The target is mitochondrial succinate dehydrogenase assembly factor 2-A from Drosophila simulans.

Target sequence: SNMKDSPPPPPPLASTFDDVIVDYEDPDYLPLPEYPVRPNEPLETRKQRLLYQSRKRGMLENDLLLSTFAAKHLQNFSAEQTAQYDQLINGVSNDWDIYYWATEVKPTPKEYDTEIMGLLKEHVKNAERVTRLRQPDLNA

Starting minibinder, 64 residues: DEEDEEERRRRILIWLAREYIEVMEEELKAMAESGADPEVIERRARRFERKLEKVEKRIRRLLQ

Modelled complex:
């Protein structure tokens, strides 16, 4: 839904938060919808839905994190891994927490401390490795 | 220590942006190869461009 008659939160003050800004007029911004469990959703259809949902987050960092993660991993997920991913990206109450858990700024709650979160943390760690290997490349 | 966290966040965002560009370029290519309507492809490309503009602004703010 468009939520509870829309008292949207005010934008954060830039001096007290990083650049997390909610754009209420961006048609790509949506609150995370609650998705009902569909007992007959085929795995391939579920993966297509999750790919779409990975691209439409409320935070720029999550758009990039989940889009690139899903592009690399989602096709190869088992049904159980797909269910864990679905629960993560559609079950959290605050989308910002996905980024903070994956980057280990905040500890991951046990509810979401799954194989999928482990892969997401490794995705972030690969960013740090690749960046250091590419610094000598600046002379080319 | 705070400068270290800002620098880490900046490096992660830059790397994710590079991966995102590759993912989006592959998607646009696949749409063209599958015969998708050129107007649909163009609309998707404009969405990607707007996202990349936001990413560039975010990266510049993290430098300051």
């Amino acid at each position: 839904s468009n939520m509870k008659d829309s008292p949207p939160p005010p934008p954060p003050l830039a001096s007290t938060f990083d650049d997390v800004i909610v754009d209420y007029e961006d048609p790509d911004y949506l609150p995370l919808p609650e998705y009902p469990v569909r007992p007959n959703e085929p795995l391939e259809t579920r993966k297509q839905r999750l790919l779409y949902q990975s691209r439409k987050r409320g935070m720029l960092e999550n758009d990039l994190l989940l889009s690139t993660f899903a592009a690399k991993h989602l096709q190869n997920f088992s049904a159980e891994q797909t269910a864990q991913y679905d629960q993560l990206i559609n079950g959290v109450s605050n989308d910002w927490d996905i980024y903070y858990w994956a980057t280990e700024v905040k500890p991951t709650p046990k509810e979401y401390d799954t194989e999928i979160m482990g892969l997401l943390k490794e995705h972030v760690k690969n960013a740090e490795r690749v960046t250091r290997l590419r610094q000598p490349d600046l002379n080319a | 220590d705070e400068e270290d966290e800002e620098e880490r966040r900046r490096r992660i965002l830059i790397w994710l942006a590079r991966e995102y560009i590759e993912v989006m370029e592959e998607e646009l290519k696949a749409m063209a190869e599958s015969g998708a309507d050129p107007e649909v492809i163009e609309r998707r490309a404009r969405r990607f461009e707007r996202k990349l503009e936001k990413v560039e602004k975010r990266i510049r703010r993290l430098l300051q």

All structures and binding effects described here are predictions, not measurements.

Mutant 1, with R9H in helix 1 and K54R in helix 2, is predicted to leave binding about unchanged. Position 9 trades a salt bridge with target E61 for hydrogen bonding and packing with target Y99. Position 54 leaves target D26 and L60 for I21 as the binder shifts. Gains and losses may cancel, and the starting design remains the running best.

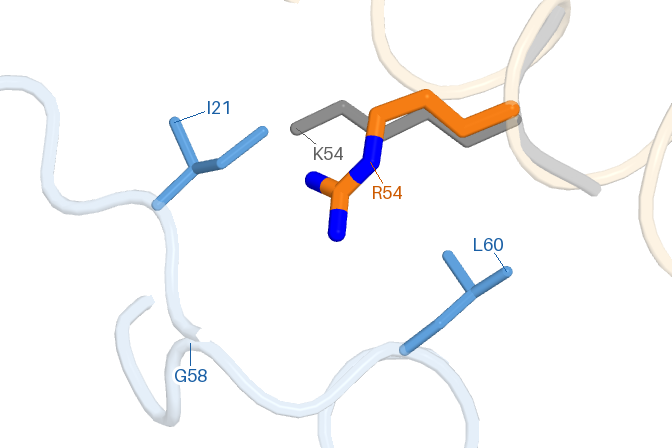
K54R near target I21 and L60, with the old binder overlaid on the new pose (old side chain gray, new orange, target residues blue). Dashes in these pictures mark polar contacts in a single prediction; the text counts only contacts that most of the models share.

Mutant 2 combines E2Q, R9H and V55A and is predicted to boost binding. H9 replaces arginine's salt bridge with hydrogen bonds and packing to both target E61 and Y99. In helix 2, the smaller A55 keeps target L60 but loses L64, while position 2 makes no lasting contact either way. Histidine's bridging role may help, though R9H brings no net gain in mutant 1. All three replacements carry forward.

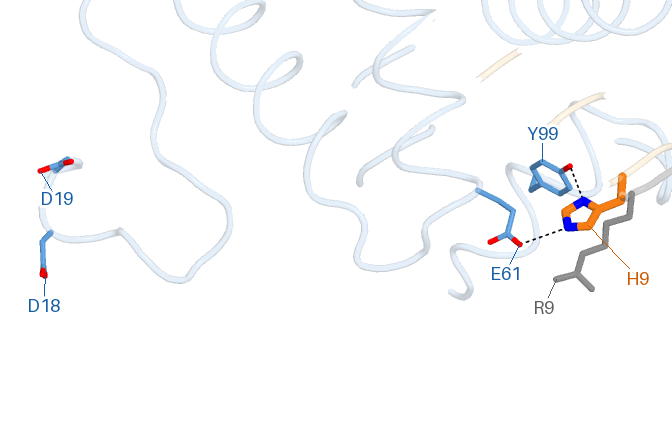
R9H with target D18, D19, E61 and Y99.

In mutant 3, E7Y and R44W are predicted to be tolerated, without benefit. W44 in helix 2 removes a positive charge near target R55 and lies against that residue and Y52. Position 7 stays out of the interface. Binder H9 loses its hydrogen bond to target E61, possibly offsetting the new packing. Neither replacement is kept.

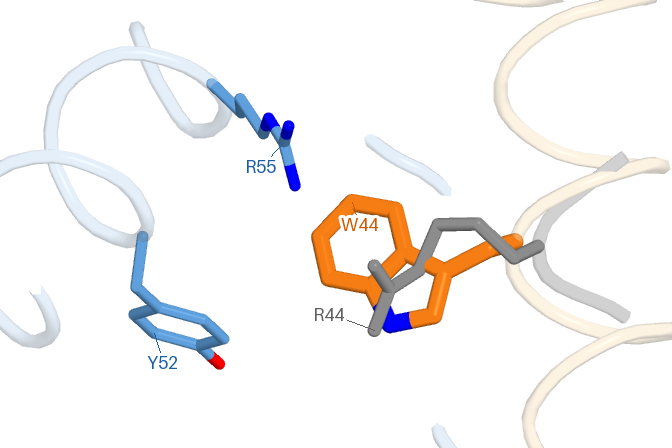
R44W beside target Y52 and R55, with the old binder overlaid on the new pose.

Mutant 4 carries E5Y, V40A and R61E, and the modelled interaction hardly changes. Near the start of helix 1, Y5 rests against target V105, which the glutamate only grazes. Positions 40 and 61 have no stable partner before or after. Binder H9 again loses its hydrogen bond to target E61, and the running best stands.

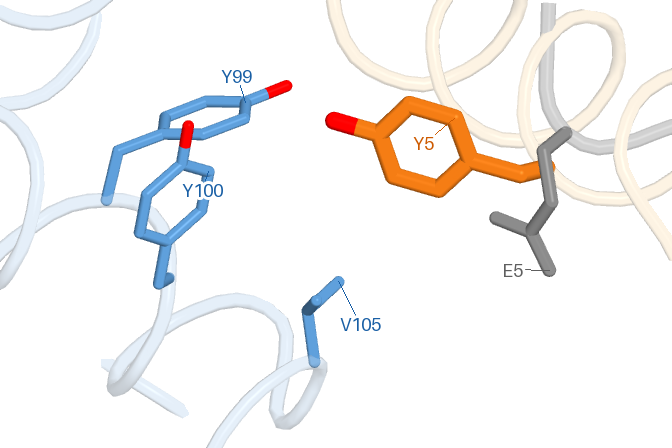
E5Y with target Y99, Y100 and V105.

With L16W and E27Q in mutant 5, the modelled interaction gets much weaker. In the middle of helix 1, W16 retains target L64 and L65 and also reaches Y99 and V124, but the pose shifts and binder I12 loses target V124. Neutral Q27 gives up the salt bridge to target R55 for a hydrogen bond to D19. Excess bulk, the lost charge pair or both could be responsible, and the mutant is dropped.

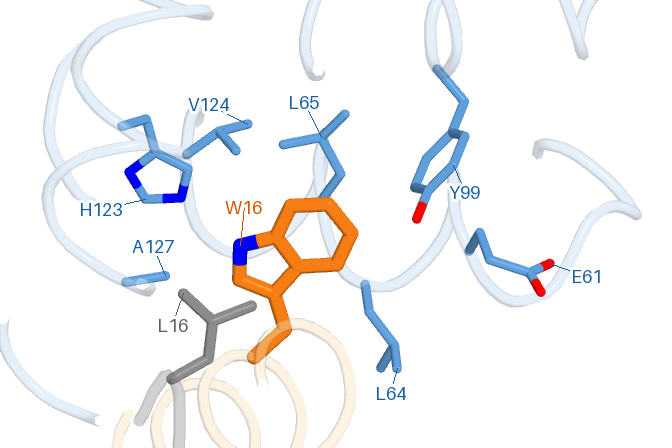
L16W among target L64, L65, Y99 and V124.

Mutant 6 pairs E27D with K51I and is predicted to be advantageous. The shorter D27 preserves the salt bridge to target R55. In helix 2, I51 forfeits lysine's salt bridge to target D63 and only brushes L60, D63 and L64, while binder K54 settles against target L60. These contacts do not readily explain the gain. This becomes the running best.

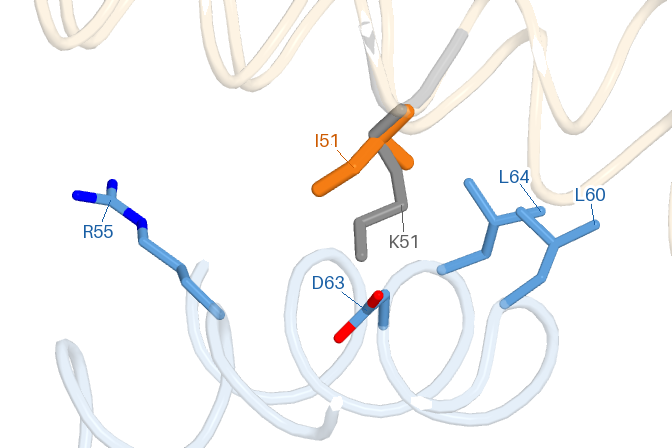
K51I near target L60, D63 and L64, with the old binder overlaid on the new pose.

R11Q, R44E and K54R, in mutant 7, are predicted to be neutral overall. Q11 touches target T131 as arginine does, and E44 removes the like-charge pairing with target R55. R54 keeps target L60 and adds salt bridges to D26, D28 and D63. Such charge pairs may do little more than repay the cost of displacing water. The running best is unchanged.

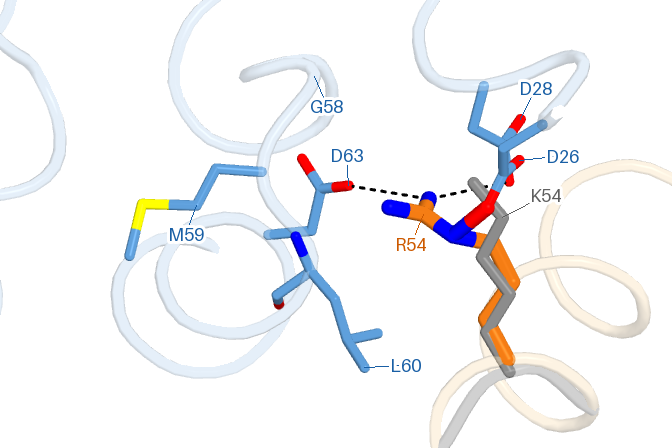
K54R with target D26, D28, L60 and D63, the old binder overlaid on the new pose.

Mutant 8 introduces E6N, I51T and R61E, with predicted binding staying level. Like isoleucine, T51 only skims target L60 and L64, suggesting that a large hydrophobic side chain is unnecessary here. Positions 6 and 61 remain without steady partners. None of the three is retained.

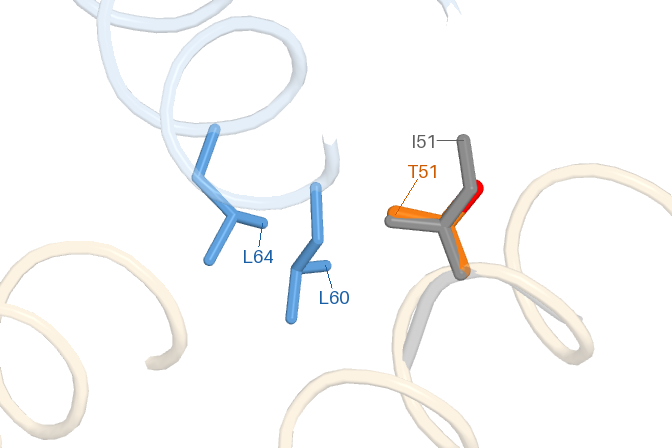
I51T beside target L60 and L64, with the old binder overlaid on the new pose.

Mutant 9, containing H9F, L16F and R61N, is predicted to diminish binding. F9 contacts target Y99, T103 and V105 but cannot supply histidine's hydrogen bond to Y99. F16 keeps target L65 while leaving L64 for H123, V124 and A127. Meanwhile binder I12 loses target V124, and binder W15 loses target H123 and N126, so the larger ring may displace its neighbours. Position 61 stays unengaged, and the mutant is set aside.

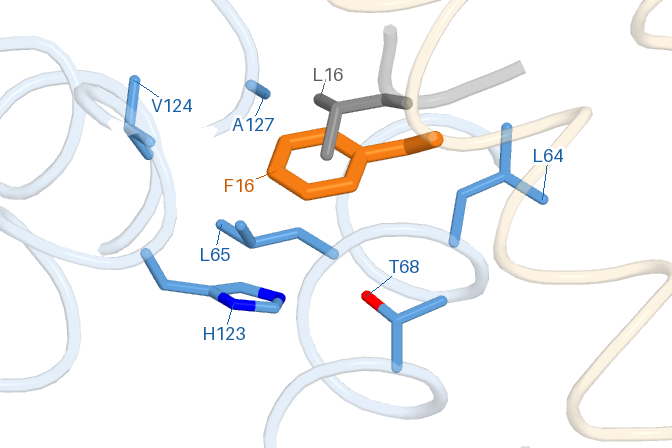
L16F among target L64, L65, H123, V124 and A127.

In mutant 10, I12A and E19H are predicted to be severely damaging. I12 sits against target T103 and V124, whereas alanine only grazes Y99 and A127. Binder R8 also loses its hydrogen bond to the target T103 backbone. H19 keeps the contact with target T68, so lost hydrophobic packing at position 12 seems the likelier cause, although neither helix 1 replacement is tested alone. Both are discarded.

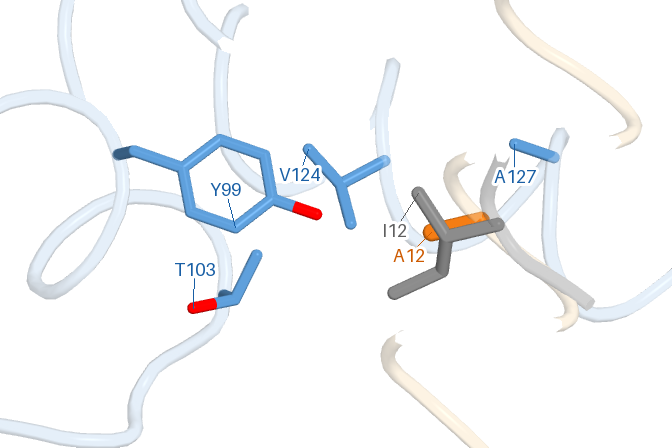
I12A with target Y99, T103, V124 and A127.

Mutant 11 brings together H9V, W15T and R58I, and the modelled interaction becomes far weaker. V9 loses the hydrogen bond to target Y99. T15 forms hydrogen bonds to target T131 and the A127 backbone, but lacks tryptophan's reach to H123 and N126. In helix 2, I58 keeps target L60 without the salt bridge to E61. Any of these losses could matter, and the running best stays.

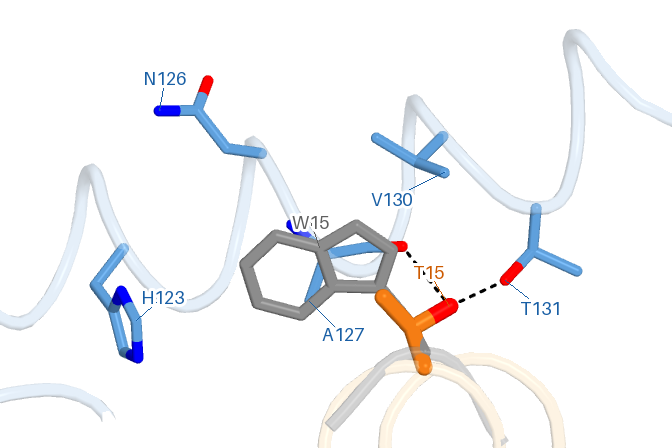
W15T with target H123, N126, A127, V130 and T131.

R11L, I12H and Y20T make up mutant 12, which is predicted to diminish binding sharply. L11 loses target T131. Polar H12 keeps target T103 and hydrogen bonds to Y99 but lets go of V124. T20 holds only target L64, where tyrosine also covers S67 and T68. Thinner packing along helix 1 is a plausible explanation, and nothing carries forward.

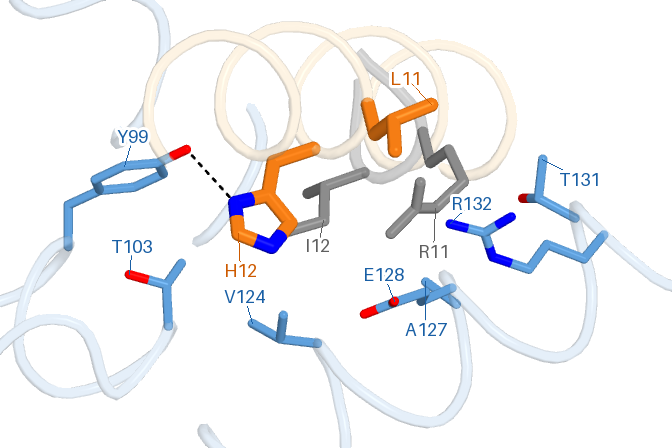
I12H and R11L with target Y99, T103, V124, T131 and R132.

Mutant 13 has E5Y, E22K and R61E, and the modelled interaction gets slightly stronger. Y5 firms up the marginal contact with target V105, while positions 22 and 61 make no lasting contact before or after. Because E5Y and R61E also occur in the neutral mutant 4, the small gain may depend on E22K or the different background. This is the new running best.

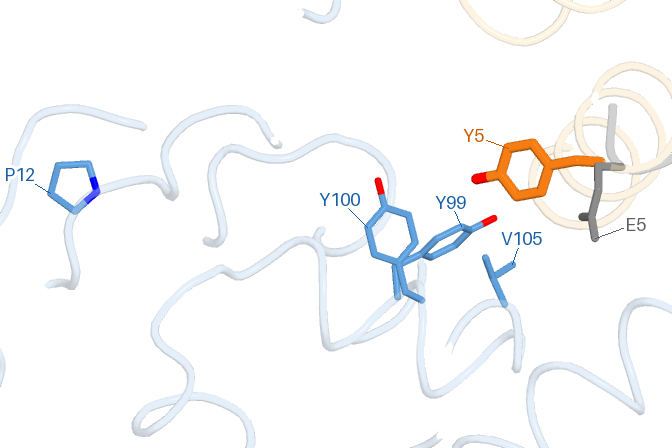
E5Y with target P12, Y99, Y100 and V105.

Mutant 14, with E6N, R18G and R47E, is predicted to be tolerated but no stronger. In helix 2, E47 turns a like-charge pairing with target K56 into a salt bridge. However, it loses the hydrogen bond to the target R55 backbone and approaches the target's acidic D23 and E25, so the effects may balance. G18 gives up only faint contacts with target Q135 and P136, and position 6 stays unengaged. These replacements are not kept.

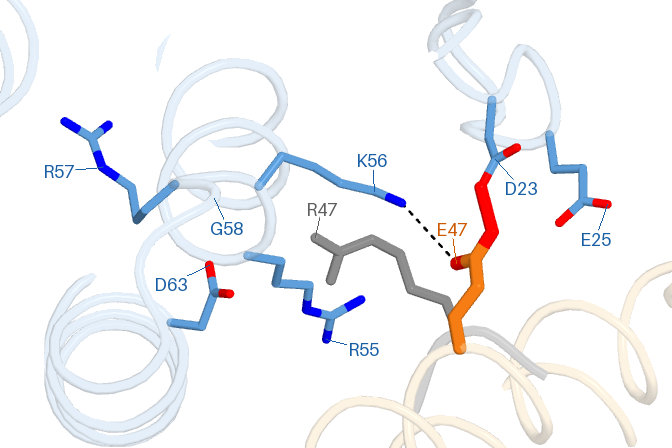
R47E near target D23, E25, R55 and K56.

The overall best is mutant 13, which carries E2Q, E5Y, R9H, E22K, E27D, K51I, V55A and R61E. Its interface is confidently modelled, and its predicted binding is far better than the starting design's.

Final sequence: DQEDYEERHRRILIWLAREYIKVMEEDLKAMAESGADPEVIERRARRFERILEKAEKRIRELLQ

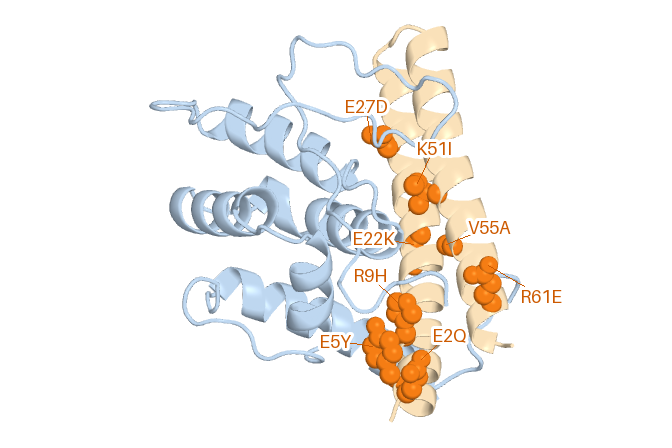
The final complex, with the target pale blue, the binder pale orange and side chains that differ from the start as orange spheres.

Against this target, the predictions favor a closely fitted hydrophobic face on helix 1. It has an aliphatic I12 against target V124, a broad aromatic W15 over target A127 and V130, a medium-sized L16 on target L64 and L65, and an aromatic Y20 across target L64, S67 and T68. Y5 on target V105 is at most a modest extra.

Polar contacts frame this face. The favored arrangement has hydrogen-bonding H9 between target E61 and Y99, an acid at position 27 for target R55, and basic R8 and R58 for target E128 and E61, respectively.

The predictions argue against shrinking binder positions 12, 15 or 20, making 12 polar, enlarging 16, or removing the polar groups at 9, 27 and 58, though each warning rests on combined replacements. Extra salt bridges from positions 47 and 54 bring no predicted gain in the combinations tried.